Substitutions in an antibody Fv modelled against human protocadherin beta-4

Target, a cadherin domain of protocadherin beta-4: LTSSIPENAPETVVSIFRIRDRDSGENGKMICSIPDNLPFILKPTLKNFYTLVTERPLDRETSAEYNITIAVTDLGTPRLKTQQNITVQVSDVNDNAPAF

Starting Fv: VH: QVQLQESGPGLVKPSQTLSLTCSFSGFSTDNLLYIIGWIRQPSGKGLEWLAHIFMFGLPYYNPSLKSRLTISKDTSKNQVSLKITSVTAADTAVYFCARSESPQYYFDSWGQGTLVTVSS VL: DIQMTQSTSSLSASVGDRVTITCRASQSASSLLNWYQQKPGKAVKLLIYWISKLQSGVPSRFSGSGSGTDYTLTISSLQQEDFATYFCQQYYSSTYTFGQGTKLEIK

The predicted pose of the binder on its target:
């Protein structure tokens, strides 16, 4: 999954994830996380959905690209772990050639 | 080709509820990053964003109007609906629906608009 | 809340002129600033997104620039078909805010 956002954009949603429940009636919780020290946060929203949101405006000179691994842990029995990756590209503003 | 078309009642009496429907085609609702928004324009005036909804169902509303607005989707019909309660003459406008997408957040395809007049 | 102000409500120019339309944000907040064209009887059309990027199919005589609170749309050589109303729009904190519009009249 790849998303592009211009540098210096305000806090904004850059992606949406659906996390599927186990089969019906489960007491299991799902925990979603991303690595520390990234300028993003995961916010839970509608049931089984999370948004990935920029925590602060992004600076292309600091990083032009982020590769974010979202770790999903289903706390049911048995405990299950999966990963999902997203790439966020930071577009230059005012100096970019038109994208094709 | 992306197409959006608004339908509405044309004339609504004050204090009633205005119901609008946006019918759309030419893009997949399986892409949860798509957004349908409603924008209105009173005669001779500018554009005012009212509400939008993501294809996965999360709605957002203009804070100044939030108490009167309800947006909903029926993706099986490729439709998004807006209701505005307790209308007054100030709600007379052309109403547009338009497509946006996270994280671009611009309206890249618009309907032609439908006029709604609030009058006794 | 961010307010968008287009201080000029109407402006007249001749074919071939360079035209600049301005838009001011009430606070410095976002690179998510866009420009739209509205002609009578036609759907609203996106021209410029993210301050300066040209939407596909839009003639290259249109350009956008700006930073902080001040933004401009420029038409380098005005054509007859450019008679329209132009709106800026910003996205910030889950809301969309439009300027009041600038009507461009061609002499």
């Amino acid at each position: 999954l790849t998303s592009s956002i211009p540098e210096n954009a305000p806090e904004t949603v850059v992606s949406i994830f659906r996390i599927r429940d186990r089969d019906s009636g489960e007491n299991g919780k799902m925990i979603c996380s991303i690595p520390d020290n990234l300028p993003f946060i995961l916010k839970p929203t509608l049931k089984n959905f999370y948004t990935l949101v920029t925590e602060r405006p992004l600076d292309r000179e600091t990083s032009a690209e982020y590769n974010i691994t979202i770790a999903v842990t289903d706390l049911g029995t048995p405990r299950l772990k999966t990963q999902q990756n997203i790439t966020v590209q930071v577009s230059d503003v005012n100096d970019n050639a038109p994208a094709f | 080709q992306v197409q959006l078309q608004e339908s509405g009642p044309g004339l609504v009496k004050p204090s009633q509820t205005l119901s609008l429907t946006c019918s759309f085609s030419g893009f997949s609702t399986d892409n949860l990053l798509y957004i349908i928004g409603w924008i209105r324009q009173p005669s001779g005036k500018g554009l005012e964003w009212l509400a939008h909804i993501f294809m996965f169902g999360l709605p957002y509303y203009n804070p100044s109007l939030k108490s009167r607005l309800t947006i909903s989707k029926d993706t099986s019909k490729n439709q998004v609906s807006l209701k505005i309660t307790s209308v007054t003459a100030a709600d007379t406008a052309v109403y547009f629906c338009a497509r946006s997408e996270s994280p671009q957040y611009y309206f890249d395809s618009w309907g032609q608009g439908t006029l709604v007049t609030v009058s006794s | 809340d961010i307010q968008m102000t287009q201080s000029t409500s109407s402006l007249s120019a001749s074919v071939g002129d360079r035209v600049t339309i301005t838009c001011r944000a009430s606070q410095s907040a976002s690179s998510l600033l866009n420009w739209y064209q509205q002609k009578p009887g036609k759907a609203v059309k996106l021209l410029i997104y993210w301050i300066s990027k040209l939407q596909s199919g839009v003639p290259s005589r249109f350009s956008g620039s700006g930073s902080g609170t001040d933004y401009t749309l420029t038409i380098s050589s005005l054509q007859q078909e450019d008679f329209a109303t132009y709106f800026c729009q910003q996205y910030y904190s889950s809301t969309y805010t439009f300027g009041q519009g600038t009507k461009l009249e061609i002499k």

The site has two parts. VH covers a largely hydrophobic patch formed by target Val13 to Ile16, Leu46 and Phe49, while VL meets Pro6, the following loop through Pro10, and Val93. Binder residues are marked VH or VL, unmarked residues belong to the target, and numbering is sequential along each chain.

All structures and binding effects are computed estimates that await experimental confirmation. Each step modifies the template, the best design so far, and its substitutions carry forward only if predicted binding improves.

In step 1, the VL S31T variant is predicted to perform on par with the template. Threonine keeps this CDR-L1 position's hydrogen bonds to the Glu7 and Ala9 backbone, while packing shifts from Pro6 to Asn8 and Val93. Either small hydroxyl side chain appears to suit the loop.

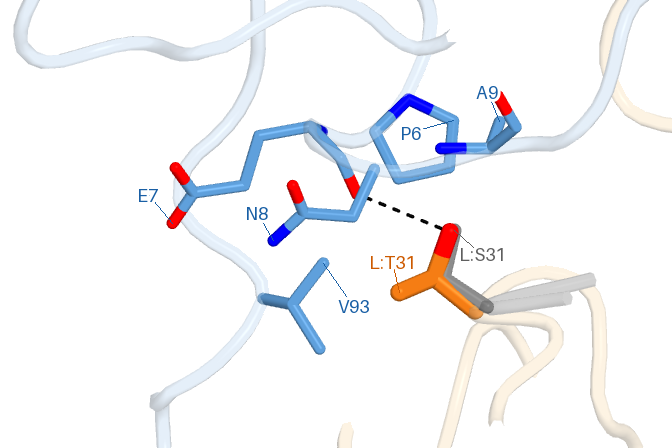
VL S31T near Pro6, Glu7, Asn8, Ala9 and Val93, with the old side chain gray, the new one orange and target residues blue. The close-ups each come from a single predicted structure, whose polar contacts are dashed; a bond that most other predictions lack is treated as absent in the text.

For step 2, VH S102Y/VL L32Y, the prediction is a large loss in affinity. In the template, VH Ser102 hydrogen-bonds to the Val13 backbone and VL Leu32 rests against Pro6, Ala9 and Pro10. The variant cannot be placed reliably. Either new ring might crowd the interface, but their effects are not separated here.

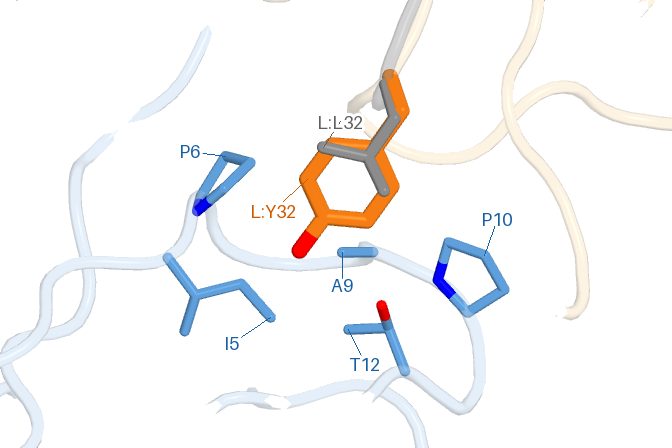
VL L32Y overlaid on the template's pose, near Pro6, Ala9, Pro10 and Thr12.

VH G57L/Y105W, applied in step 3, yields a looser modelled binder. VH Gly57 originally grazes Leu46, and VH Tyr105 bonds to the Val13 backbone. Both substitutions add bulk, but without a dependable structure neither can be singled out.

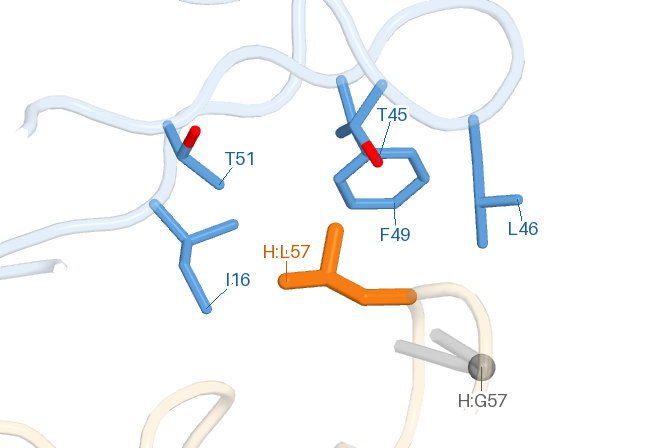
VH G57L overlaid on the template's pose, near Ile16, Thr45, Leu46 and Phe49.

Against the target, the VH F54Y variant of step 4 is expected to match the template. Both rings lie against Ile16, so the added hydroxyl appears tolerated in CDR-H2 without contributing much.

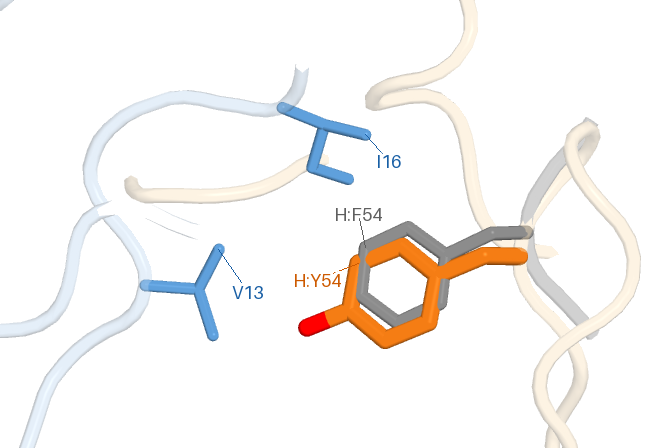
VH F54Y beside Val13 and Ile16.

The estimate for step 5, VL W50K, is a steep drop in affinity. VL Trp50 in CDR-L2 sits against Pro6, whereas the variant has no well-defined binding mode. Aromatic faces pair well with proline rings, and a flexible, charged lysine is probably a poor replacement.

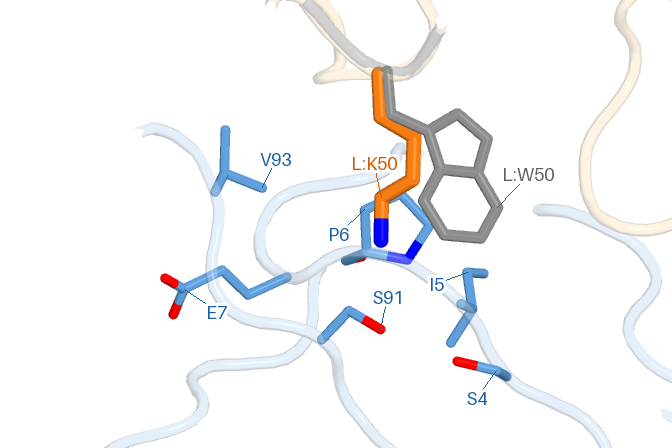
VL W50K overlaid on the template's pose, near Ile5, Pro6, Glu7 and Ser91.

In step 6, VL S30Q yields a binder computed to be equivalent to the template. The longer side chain reaches Ala9 as well as Pro10, and VL Trp50 gains contact with Ile5. VH Tyr105 loses its bond to Val13, which may offset those additions.

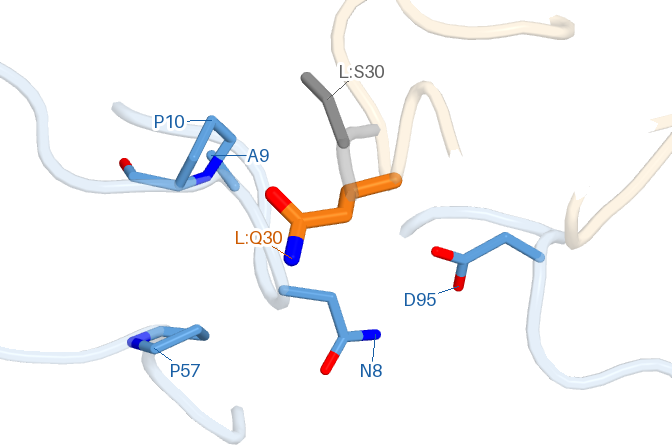
VL S30Q near Asn8, Ala9 and Pro10.

The VH S102K variant in step 7 performs about as well as the template in the model. Lysine gives up the Val13 backbone bond and only brushes Ser4. The bonds from VH Tyr105 to Val13 and VL Ser31 to Ala9 also disappear, so the contacts do not explain the unchanged outcome.

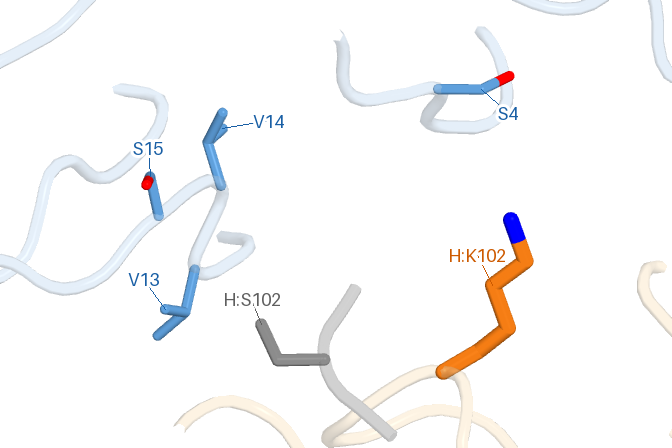
VH S102K near Ser4, Val13, Val14 and Ser15.

Step 8, VL A29G, probably makes no real difference to predicted affinity. Alanine only skims Asn8 and Pro10, and glycine stays marginally in touch with Asn8, suggesting that the methyl group does little.

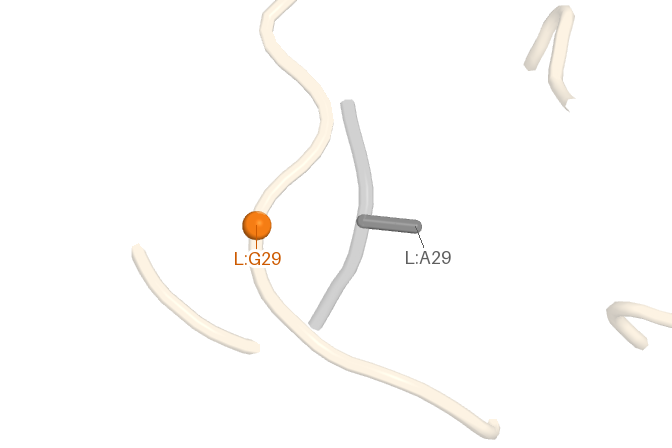
VL A29G, with no target residue close enough to be drawn.

VH F56K/VL K53Q, in step 9, yields a much looser predicted binder with no reliable placement. VH Phe56 normally nestles among Ile16, Leu46 and Phe49, while VL Lys53 scarcely reaches Ser91 and Asp92. A charge entering that hydrophobic patch is a plausible cause, although neither substitution is tested alone.

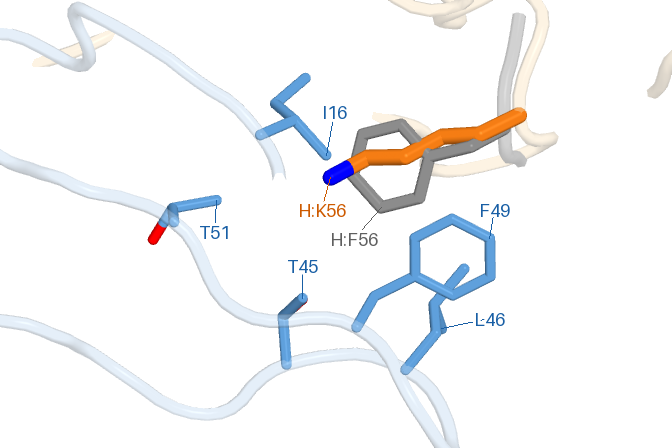
VH F56K overlaid on the template's pose, near Ile16, Leu46 and Phe49.

In step 10, the VH L33I/VL L32V variant is computed to perform level with the template. VH Leu33 packs against Ser15 and Ile16, but isoleucine just grazes Ile16, and the shorter valine draws back from Pro6, Ala9 and Pro10. New contacts may compensate: VH Leu32 with Ile16, VL Ser31 with Asn8, and VL Trp50 with Ile5.

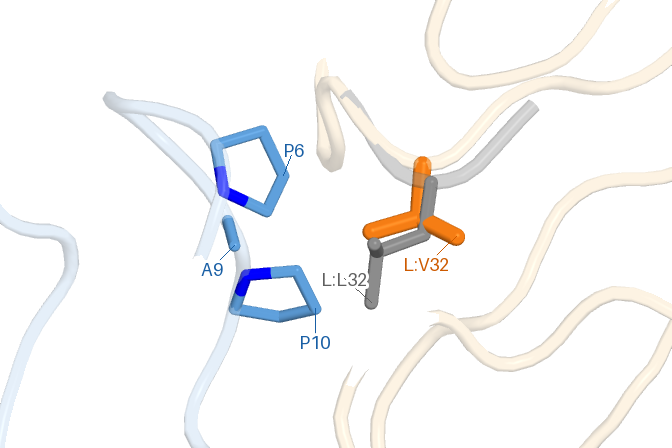
VL L32V beside Pro6, Ala9 and Pro10.

For step 11, VL W50Y/Y92V, the expectation is essentially unchanged affinity. Tyrosine takes over the tryptophan's contact with Pro6, and valine maintains the CDR-L3 contact with Pro10. Together with step 5, this suggests that VL position 50 needs a ring but not necessarily tryptophan.

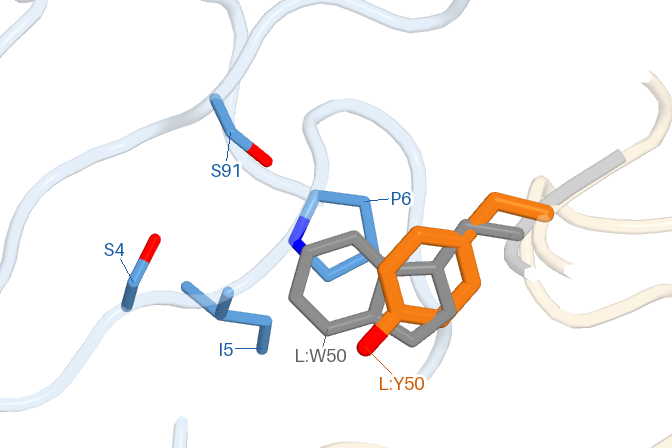
VL W50Y near Ser4, Ile5, Pro6 and Ser91.

VH L33W/VL W50Y, applied in step 12, yields a far looser modelled binder whose contacts are uncertain. Because VL W50Y is tolerated in step 11, suspicion falls on VH Trp33, which may be too large for the leucine's space against Ser15 and Ile16.

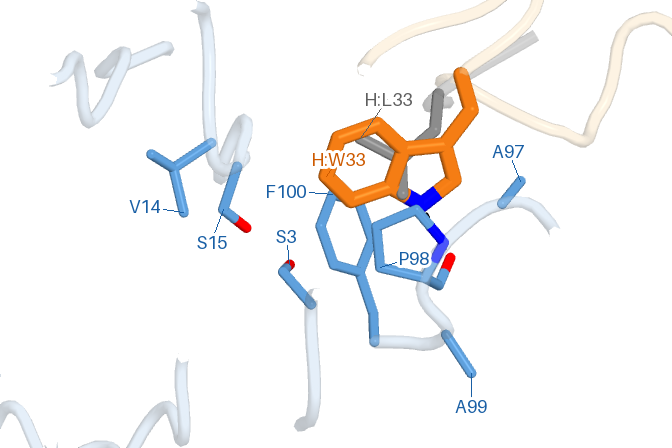
VH L33W with Ser3, Val14, Ser15 and Ala97 to Phe100.

Against the target, step 13's VH S102R/VL Y92F variant is predicted to equal the template. Arginine trades the Val13 backbone bond for a hydrogen bond to Ser3, and phenylalanine no longer holds Pro10. VH Pro103 gains contact with Val13, while VL Ser31 loses its Ala9 bond and VL Leu32 leaves Pro6. These changes apparently balance.

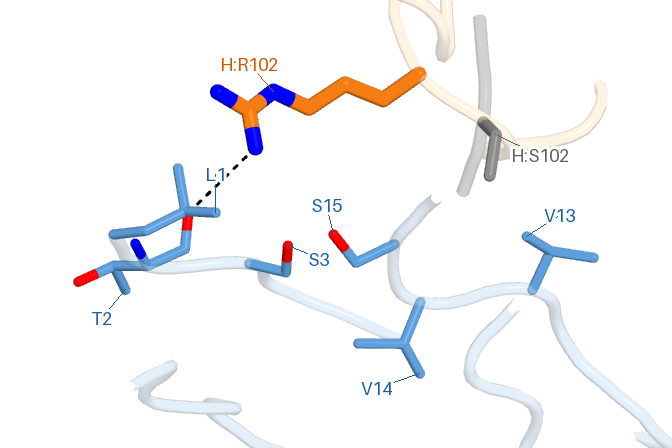
VH S102R near Ser3, Val13, Val14 and Ser15.

The prediction for step 14, VH F54Y/VL L32Y, is a gain in affinity, and this variant becomes the template. VL Tyr32 keeps the leucine's contacts with Pro6 and Ala9 and exchanges Pro10 for Thr12. VH Tyr54 leaves Ile16 and only brushes Val13. Elsewhere, VH Pro103 reaches Ser3 and VL Trp50 adds Ser4 and Ile5, though VL Ser31 loses its Ala9 bond.

Since VH F54Y alone is neutral, the broader ring of VL Tyr32 probably drives the gain, at least in this pairing. That in turn points to VH S102Y, or its combination with VL Tyr32, as the problem in step 2.

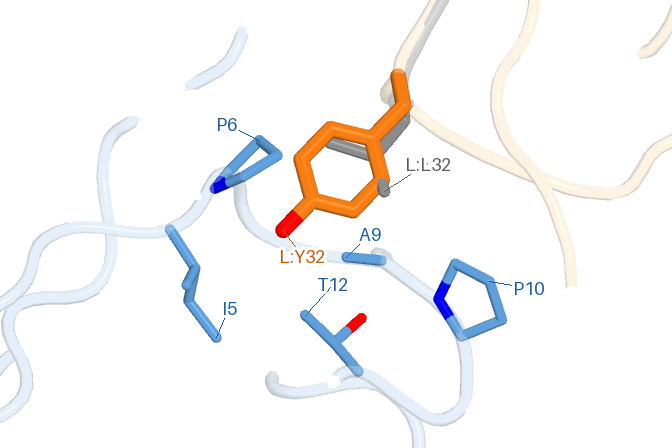
VL L32Y near Ile5, Pro6, Ala9, Pro10 and Thr12.

In step 15, VH L33T/G57S yields a binder expected to be much looser, with no trustworthy pose. Threonine offers Ser15 and Ile16 less hydrophobic surface than leucine, and serine replaces a flexible glycine beside Leu46. Either could contribute.

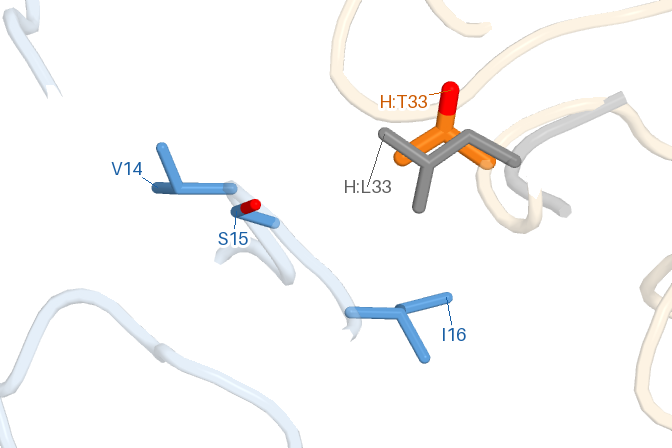
VH L33T near Val14, Ser15 and Ile16.

The VH G57F variant of step 16 is predicted to perform worse than the template. Like glycine, phenylalanine hardly touches Leu46, and VH Tyr54 regains Ile16, so the contacts do not account for the loss. CDR-H2 may need a backbone conformation that glycine adopts more easily.

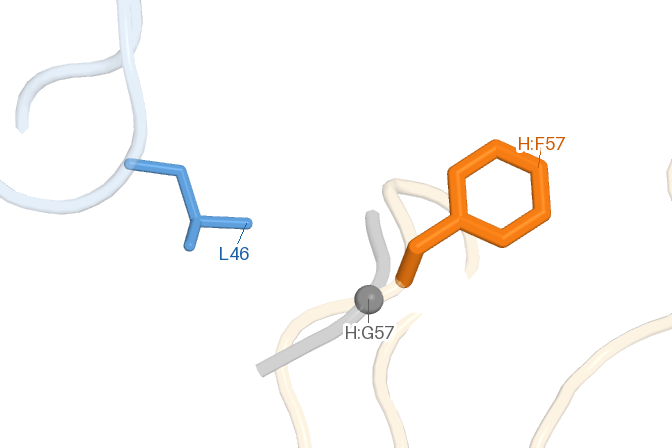
VH G57F beside Leu46.

For step 17, VH Y105N, the estimate is higher affinity, and the substitution is kept. The template's VH Tyr105 lies against Thr12 and bonds to the Val13 backbone, whereas asparagine only skims Thr12. VL Tyr32 now hydrogen-bonds to Thr12 and VL Ser31 recovers its Ala9 bond, although VL Trp50 leaves Ser4 and VL Lys53 loses a bond to Ser91. The smaller CDR-H3 residue may let CDR-L1 settle against the target loop.

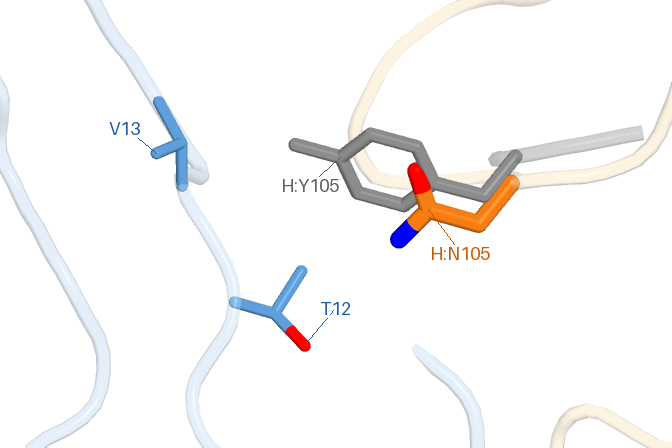
VH Y105N beside Thr12 and Val13.

The best design overall carries VH F54Y/Y105N and VL L32Y: VH: QVQLQESGPGLVKPSQTLSLTCSFSGFSTDNLLYIIGWIRQPSGKGLEWLAHIYMFGLPYYNPSLKSRLTISKDTSKNQVSLKITSVTAADTAVYFCARSESPQNYFDSWGQGTLVTVSS VL: DIQMTQSTSSLSASVGDRVTITCRASQSASSYLNWYQQKPGKAVKLLIYWISKLQSGVPSRFSGSGSGTDYTLTISSLQQEDFATYFCQQYYSSTYTFGQGTKLEIK

It is predicted to bind far better than the starting Fv, with moderate confidence in the modelled interface.

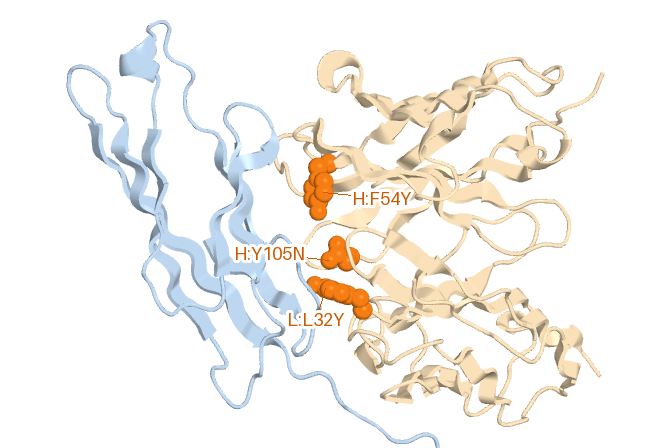
The final complex, with the target pale blue, the binder pale orange and side chains that differ from the start as orange spheres.

On the VH side, the predictions favor hydrophobic coverage of the target's strands: VH Phe56 among Ile16, Thr45, Leu46 and Phe49, flanked by VH Leu32 and VH Leu58, with a medium-sized aliphatic residue at VH position 33. VH Pro103 covers Val14, and VH Ser102 bonds to the Val13 backbone, although lysine and arginine are tolerated in its place. Asparagine is preferred to tyrosine at VH position 105 when VL Tyr32 is present.

On the VL side, they favor an aromatic residue at position 50 against Pro6, a small hydroxyl residue at position 31 for the Glu7 and Ala9 backbone, and a tyrosine at position 32 that covers Pro6, Ala9 and Pro10 while bonding to Thr12. They argue against lysine at VL position 50 and against replacing VH Gly57. On the weaker evidence of paired substitutions, they also disfavor lysine at VH position 56, tryptophan or threonine at VH position 33, and tyrosine at VH position 102.